# A nanobody interface on 2-amino-4-hydroxy-6-hydroxymethyldihydropteridine pyrophosphokinase

The starting design is a 117-residue nanobody set against two helices and the adjoining loops of this folate-pathway enzyme. Structures and outcomes alike are computer predictions, with no experimental confirmation.

Target sequence: MTLAYVALGSNLEQPQQQVRAALAALGHLDGATLLRHSSLYRTAPVGYADQPDFINAVALLDTELPPLRLLDALLALEQRFGRQRSFRNAPRVLDLDLLYYDGVFLEEPRLILPHPRMRERAFVMVPLAEIAAGATLPGVGDIAALAADLAGSGVARLDDESNPNKQEQA

Starting nanobody, numbered sequentially along its chain: QVQLQESGGGLVQAGGSLRLSCAASGSILSTYFMGWYRQAPGKQRELVAVIYDVYIRYADSVKGRFTISRDNAKNTVYLQMDSLRPEDTAVYYCNAESVRRPDEEYWGQGTQVTVSS

The two are predicted to dock like this:
């Protein structure tokens, strides 16, 4: 059993519902257990004009799946959260990114671990620090310090008022 | 093995309402994407609505008129169909797709909905 961090992002349709449901689904994957997850965060889109804000979160999994098998499971789950409208350059329904897999440095065409850009992304590092602030991850660095350097980058926590209304919508 | 049983179909006049139910065997709704599909005579089966946890998606043709919901205590998924139209006439099928095993899928036997003008 090995620890892995996964980033979640969505900016289309019902992005908060998609991220929350994706977190629930991560807890039910064959060969993995969801140990913790961050709050949801709202962030401004990167590189796209007129795109809606993203909803982002980070999850910690305890997994028996090897890295490429875990990637396959994440990609299959993304397919389930497809949406009706898909435009070539822009819309994202749900993104699941494998960020870190404990004890593994990997450079494959389909997967590089630790994720090569995670250190530079506030929408990854700020949520990650919520659940891993005391960690220094090999190949990434001191999580709390990295997240602090990215503070003020337009990433805002959303979950402070949502708990009383966290009900199964049907 | 998951078994799905639909009920609630029937004949209704245009503008009317029906509520379909899909009872699932076992306490498994949290680990399956639950959905409603329909098939009109001579047409392919098409998605109507899907629900998983708090995520809900509707076909464009039914948005604002149909509501999918679930009751985990009763292991039942519902489709409330309001403002029904003759083109909603079809056999409606309940579907369950496993989160755990992506190729694992189950279908009910279907329930007929007929909307008269």
């Amino acid at each position: 059993m090995t620890l892995a961090y996964v980033a979640l992002g969505s900016n289309l349709e019902q992005p908060q519902q998609q991220v929350r449901a994706a977190l629930a689904a991560l807890g039910h994957l064959d060969g993995a257990t969801l140990l913790r997850h961050s709050s949801l965060y709202r962030t401004a889109p990167v590189g796209y004009a007129d795109q809606p804000d993203f909803i982002n979160a980070v999850a910690l999994l305890d997994t028996e799946l090897p890295p490429l098998r875990l990637l396959d499971a994440l990609l299959a789950l993304e397919q389930r959260f497809g949406r009706q409208r898909s435009f070539r350059n822009a819309p994202r329904v749900l993104d699941l990114d494998l960020l870190y897999y404990d004890g593994v440095f990997l450079e494959e065409p389909r997967l590089i671990l630790p994720h090569p850009r995670m250190r530079e992304r506030a929408f990854v590092m700020v949520p990650l620090a919520e659940i891993a602030a005391g960690a220094t991850l090999p190949g990434v660095g001191d999580i709390a310090a990295l997240a602090a350097d990215l503070a003020g980058s337009g990433v805002a926590r959303l979950d402070d008022e949502s708990n009383p209304n966290k009900q199964e919508q049907a | 093995q998951v078994q799905l049983q639909e009920s609630g179909g029937g004949l209704v006049q245009a503008g009317g309402s029906l509520r379909l139910s899909c009872a699932a065997s076992g306490s498994i709704l949290s680990t399956y994407f639950m959905g409603w599909y329909r098939q009109a005579p001579g047409k392919q089966r098409e998605l109507v609505a899907v629900i998983y946890d708090v995520y809900i998606r509707y076909a464009d043709s039914v948005k604002g008129r149909f509501t999918i919901s679930r009751d985990n205590a009763k292991n039942t998924v519902y489709l409330q169909m309001d403002s029904l139209r003759p083109e909603d006439t079809a056999v409606y099928y309940c579907n369950a797709e496993s989160v755990r095993r992506p190729d694992e899928e189950y279908w009910g036997q279907g329930t007929q909905v007929t909307v008269s003008s």

The binder's Tyr52, Asp53 and Val99 cover an alanine-rich helix face formed by target Ala21, Ala24, Ala25 and His28. On the other helix and the loop after it, binder Phe33 rests against target Leu77, Arg80 and Phe81. Each step modifies the best design so far, called the baseline, and all replacements are in the binder.

## The aromatic core

Step 1. Given F33L+P102I, the variant is expected to fall far short of the baseline in binding the target. No reliable pose emerges. Leucine may cover the target's Leu77 and Phe81 less fully than the CDR1 ring does, while losing the proline beside target Ala76 could loosen CDR3.

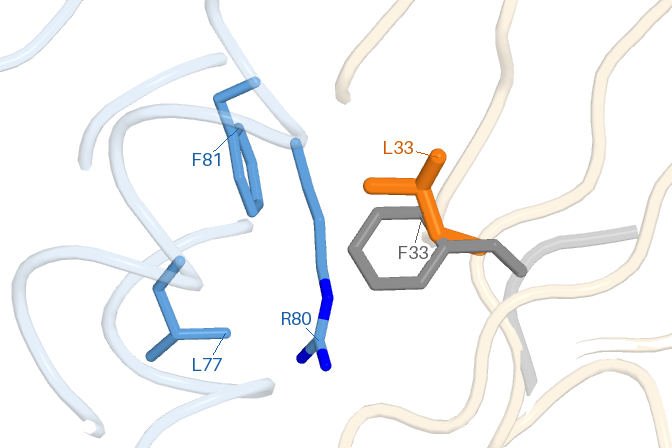
F33L beside target Leu77, Arg80 and Phe81, with the old side chain gray, the new one orange and target residues blue. Each close-up shows one of several predicted models, with close polar atoms joined by dashes; the description keeps to bonds found in a majority of the models.

Step 2. As a variant of the baseline, Y52L+R57N is predicted to be a much weaker binder. Its placement is uncertain. Both replacements shorten contacting CDR2 side chains: Tyr52 covers the target's alanines and hydrogen-bonds to His28 and the Ala25 backbone, and Arg57 reaches target Gly82 and Gln84.

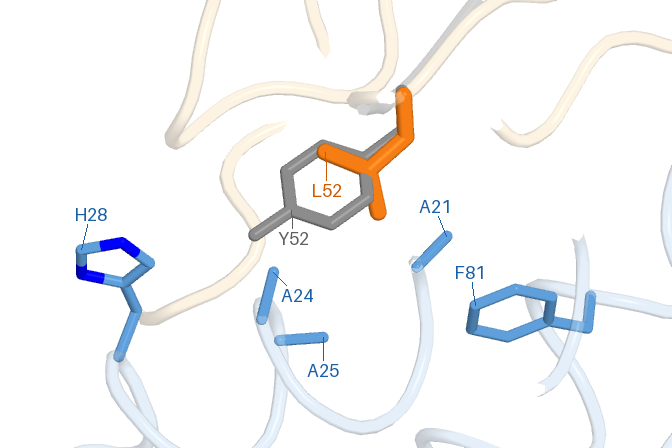
Y52L with target Ala21, Ala24, Ala25 and His28.

Step 3. F33Y+V54S is expected to weaken the complex greatly. It yields no dependable pose. An added hydroxyl may suit the greasy patch at target Leu77 and Phe81 poorly, and serine offers less surface than valine to target Gln17.

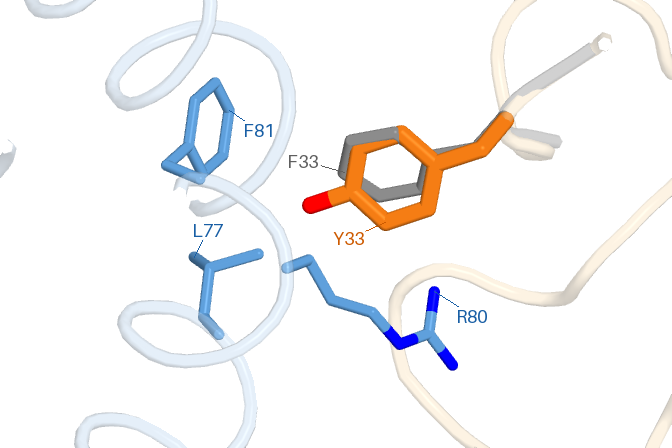
F33Y with target Leu77, Arg80 and Phe81.

Step 4. Should the binder carry S30T+Y52V, its predicted affinity falls sharply. The variant cannot be placed confidently. Binder Ser30 only grazes target His28, so the likelier cause is valine being too short to cover the target's alanines.

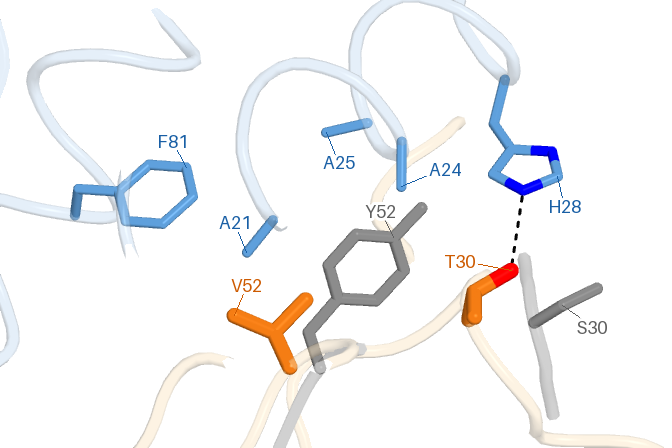
S30T+Y52V near target Ala21, Ala24, Ala25 and His28.

Step 5. As a result of F33L+Y55E+V99Q, much of the predicted affinity is lost. No clear pose remains. Both binder rings touching target Phe81 disappear, and the valine against target Ala25 and His28 turns polar, so any of these could be responsible.

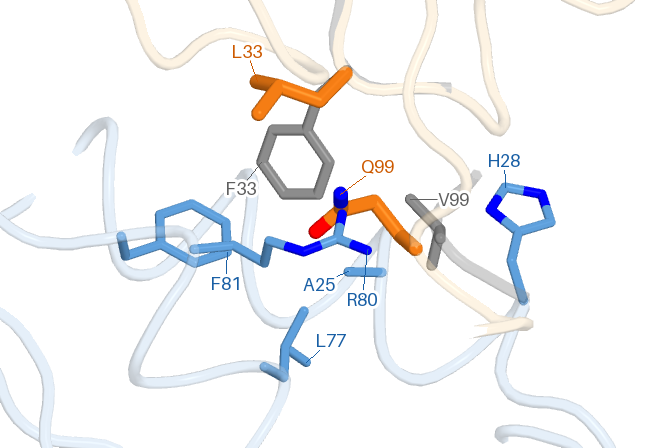
F33L and V99Q with target Ala25, His28, Leu77, Arg80 and Phe81.

## CDR3 and the charged rim

Step 6. Given E97D+E104D, the variant is expected to surpass the baseline in binding the target. Where binder Glu97 only brushes target Arg80, Asp97 packs against it and forms salt bridges with both Arg80 and Arg83. The shorter side chain probably positions its charge better, although it is not tested alone. Binder position 104 makes no lasting contact either way.

Target Asp30 also gains a backbone-to-backbone hydrogen bond with binder Arg100 and a salt bridge with binder Arg101. Both replacements enter the baseline, in which binder Arg57 now pairs with target Glu13.

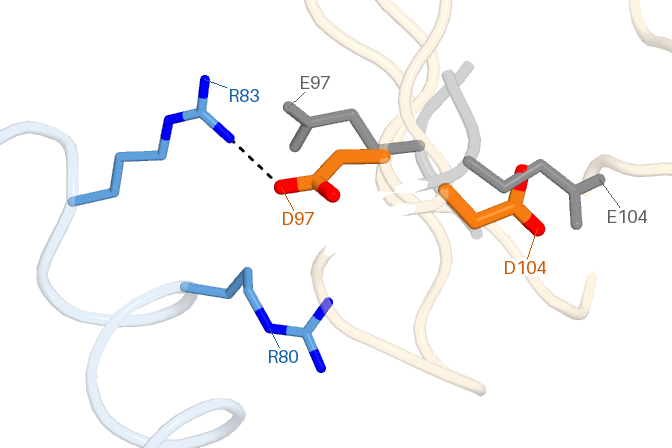
E97D+E104D with target Arg80 and Arg83.

Step 7. I56T+R100K is predicted to bind more weakly than the baseline. Binder Thr56 makes a backbone hydrogen bond to target Gln14, which isoleucine hardly reaches here. Lys100, however, loses arginine's salt bridge and backbone bond to target Asp30, suggesting that positive charge alone does not preserve this contact.

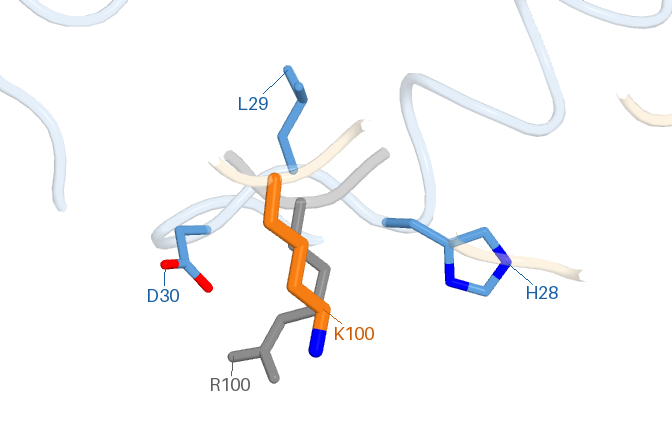
R100K with target His28, Leu29 and Asp30.

Step 8. D53G+S98A+V99G is expected to weaken the complex severely. Its pose is unresolved. The glycines strip away side chains lying on the target's alanine-rich helix and may make the loops floppier. Binder Ser98 bonds to target Arg80 through its backbone, which alanine could in principle still do.

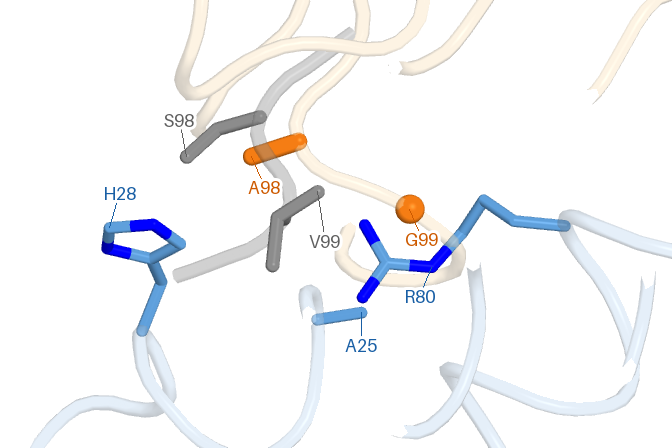
S98A and V99G with target Ala25, His28 and Arg80.

## The alanine-rich helix and its neighbors

Step 9. With D53T+R57I, predicted affinity falls. Binder Thr53 only skims target Ala21 and Ala24, where aspartate packs. Ile57 leans on target Gln84 but gives up the Glu13 salt bridge. Either loss could contribute.

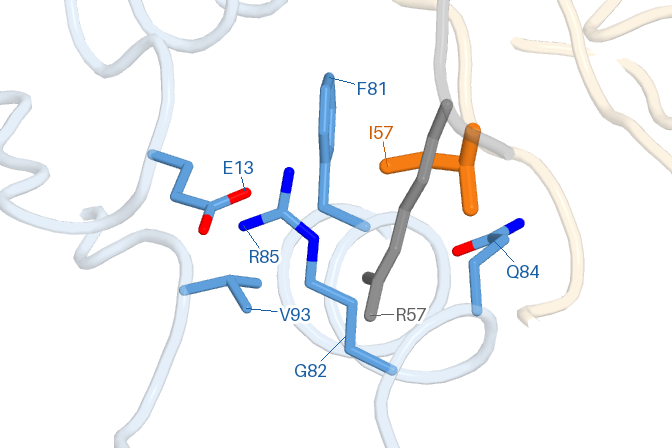
R57I with target Glu13, Gly82 and Gln84.

Step 10. As a result of S30N+D53H+V99L, predicted affinity drops steeply. No trustworthy pose is found. Histidine and leucine add bulk where binder Asp53 and Val99 already meet the target helix, so crowding is plausible. The binder's position 30 is peripheral by comparison.

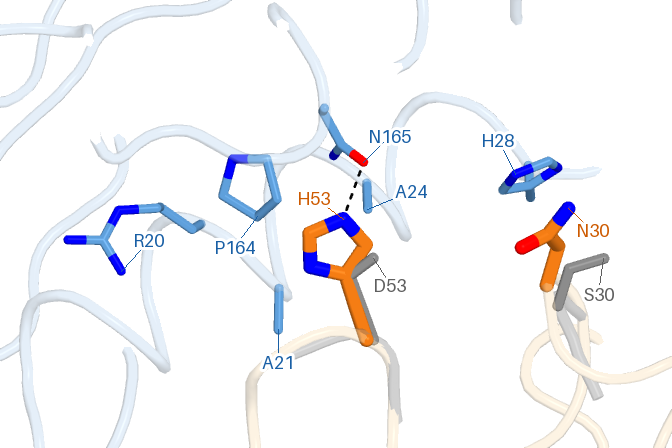
S30N and D53H near target Arg20, Ala21, Ala24 and His28.

Step 11. Given Y52L+D97E, binding is expected to fall well below the baseline. The variant has no convincing placement. It removes the ring over the target's alanines and restores the glutamate that earlier paired poorly with target Arg80, and the two effects cannot be separated.

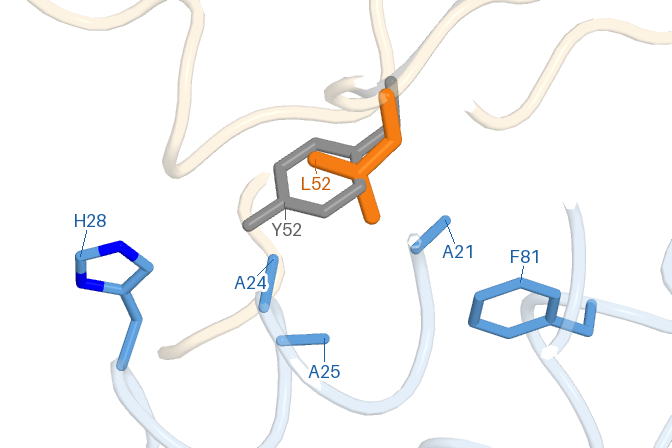
Y52L against target Ala21, Ala24 and Ala25.

Step 12. As a variant of the baseline, Y52W+Y55F is a weaker binder in prediction. Binder Trp52 keeps the alanine contacts, extends to target His28 and Phe81, and hydrogen-bonds to the Ala21 backbone. Binder Phe55 still packs against target Gln18 and Phe81 but lacks tyrosine's bond to the Phe81 backbone, and binder Thr31 loses its packing with His28. These losses may outweigh the larger ring's extra contact.

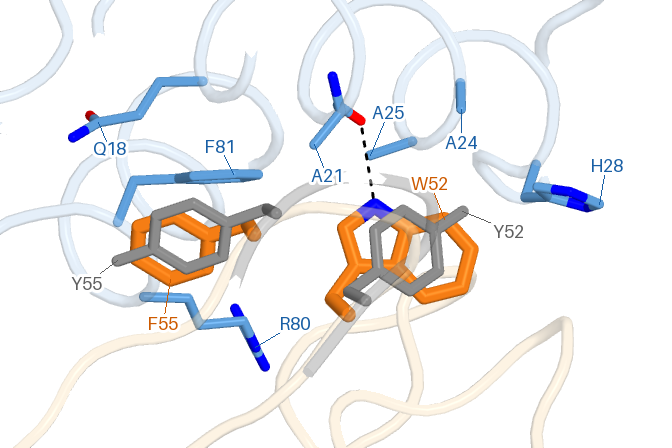
Y52W+Y55F with target Gln18, Ala21, His28 and Phe81.

Step 13. Y52F+V99L is expected to leave the complex much weaker. No pose is well supported. Binder Tyr52 only packs in this baseline, which phenylalanine should also manage. Suspicion therefore falls on Leu99, which may fit poorly against target Ala25 and His28.

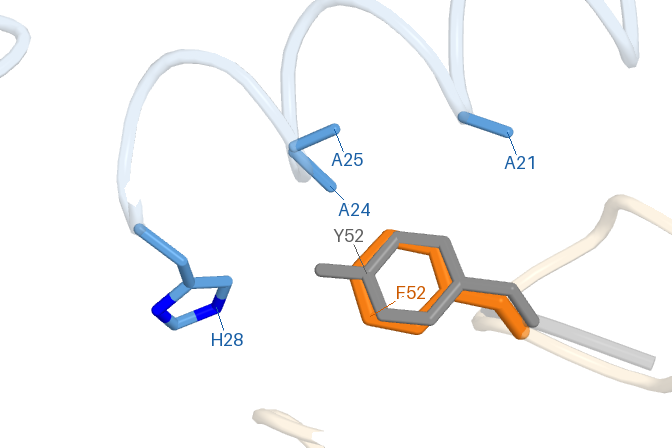
Y52F with target Ala21, Ala24, Ala25 and His28.

## Around the target's Arg80 and Gln84

Step 14. Should the binder carry S30A+R57Y+D97Y, its modelled affinity declines. Binder Tyr57 and Tyr97 pack against target Glu13 and the Arg80/Arg83 pair respectively, but lose the salt bridges, a likely cost. Binder Ala30 grazes target His28 as serine does. CDR2 gains contacts with target Gln17, Gln18 and Arg20, while binder Phe33 leaves Leu77 and binder Tyr55 leaves Phe81.

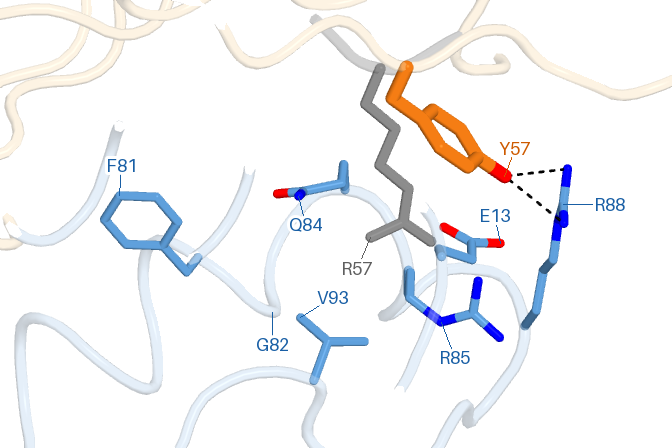
R57Y with target Glu13, Gly82 and Gln84.

Step 15. As a result of R57Y+R101P, a large loss of affinity is predicted. The binder shifts on the target. Its Tyr57 barely reaches target Glu13, and its Pro101 trades the Asp30 salt bridge for packing on Ala76. Despite some new contacts, the binder's Phe33 and Tyr55 again leave Leu77 and Phe81. Proline may be reshaping CDR3.

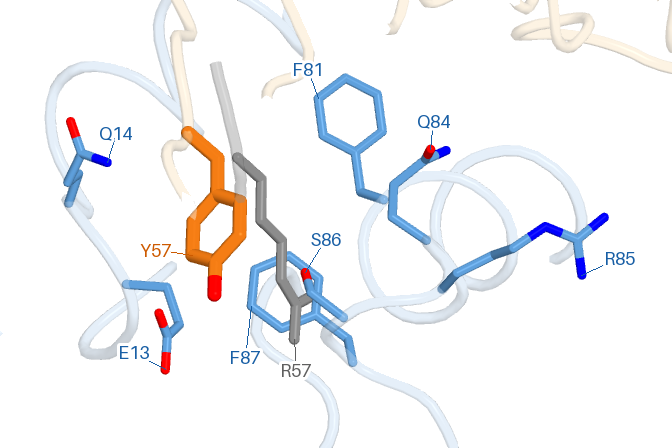
R57Y with target Glu13, Gln14 and Phe87.

Step 16. Given V50Q+Y52F+R57N, the variant is expected to bind the target better than the baseline. Binder Val50 has no stable contact, whereas the longer, polar Gln50 hydrogen-bonds to the backbone of target Arg80. Binder Phe52 keeps the alanine packing, and Asn57 exchanges the Glu13 salt bridge for a hydrogen bond to target Gln84. All three are carried forward, and none can take sole credit. Their tolerance here points toward the leucines as the trouble in steps 2 and 13.

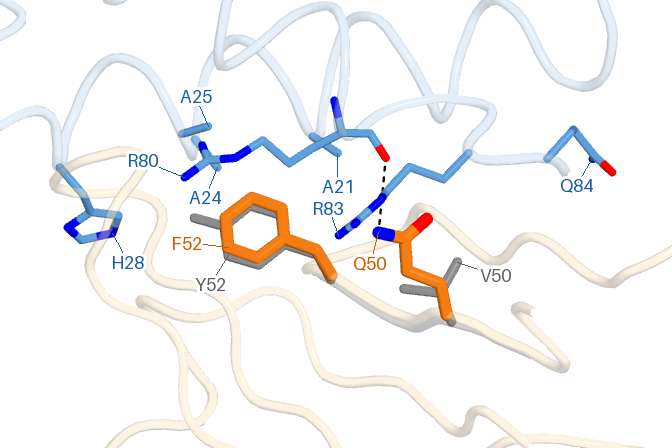
V50Q and Y52F with target Ala21, Ala24, Ala25 and Arg80.

Step 17. Y55T+S98R is predicted to be a far weaker binder than the baseline. Its pose cannot be established. Threonine is probably too short to match binder Tyr55, which packs against target Gln18 and Phe81 and now bonds to the Gly82 backbone. Binder Arg98 also brings bulk and like charge close to target Arg80.

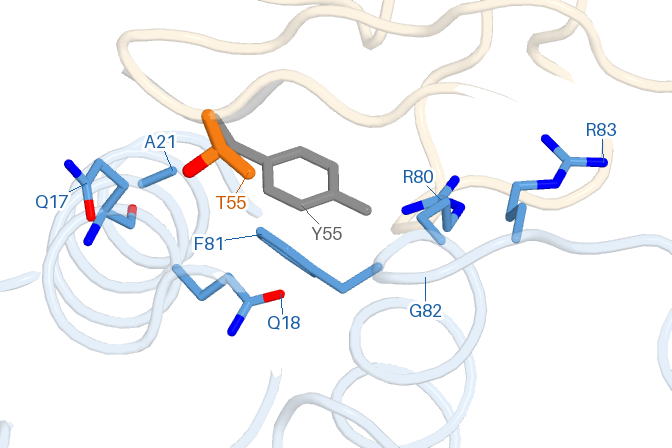
Y55T with target Gln18, Phe81 and Gly82.

## What this target wants

The best design overall comes from step 16 and carries V50Q+Y52F+R57N+E97D+E104D. It is predicted to bind far better than the start, with moderate confidence in the interface.

Final sequence: QVQLQESGGGLVQAGGSLRLSCAASGSILSTYFMGWYRQAPGKQRELVAQIFDVYINYADSVKGRFTISRDNAKNTVYLQMDSLRPEDTAVYYCNADSVRRPDDEYWGQGTQVTVSS

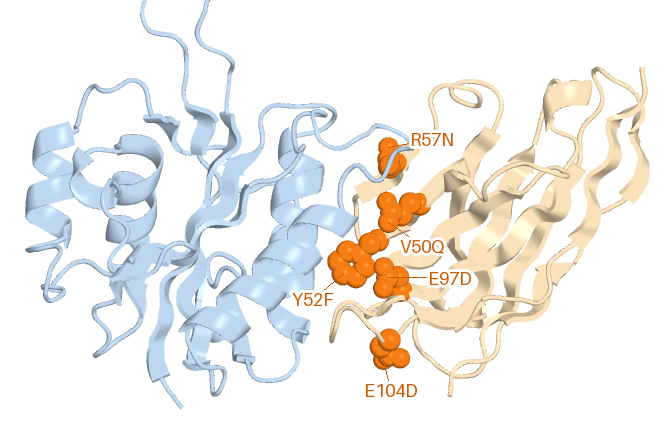
The whole final complex, with the target pale blue, the binder pale orange and side chains that differ from the start as orange spheres.

The predictions favor an aromatic core in the binder: Phe33 on target Leu77 and Phe81, a phenylalanine or tyrosine at 52 over the alanines, and Tyr55 against Gln18 and Phe81. Compact binder side chains, Asp53 and Val99, complete the fit to the alanine-rich helix.

Around that core they favor well-placed polar partners. Binder Asp97 meets target Arg80 and Arg83, Gln50 reaches the Arg80 backbone, Asn57 meets Gln84, and Arg100 and Arg101 engage Asp30.

They disfavor variants with aliphatic residues in place of the binder's rings, larger or absent side chains at 53 and 99, or no acid at 97. Because every step combines replacements, these preferences for individual positions remain inferences.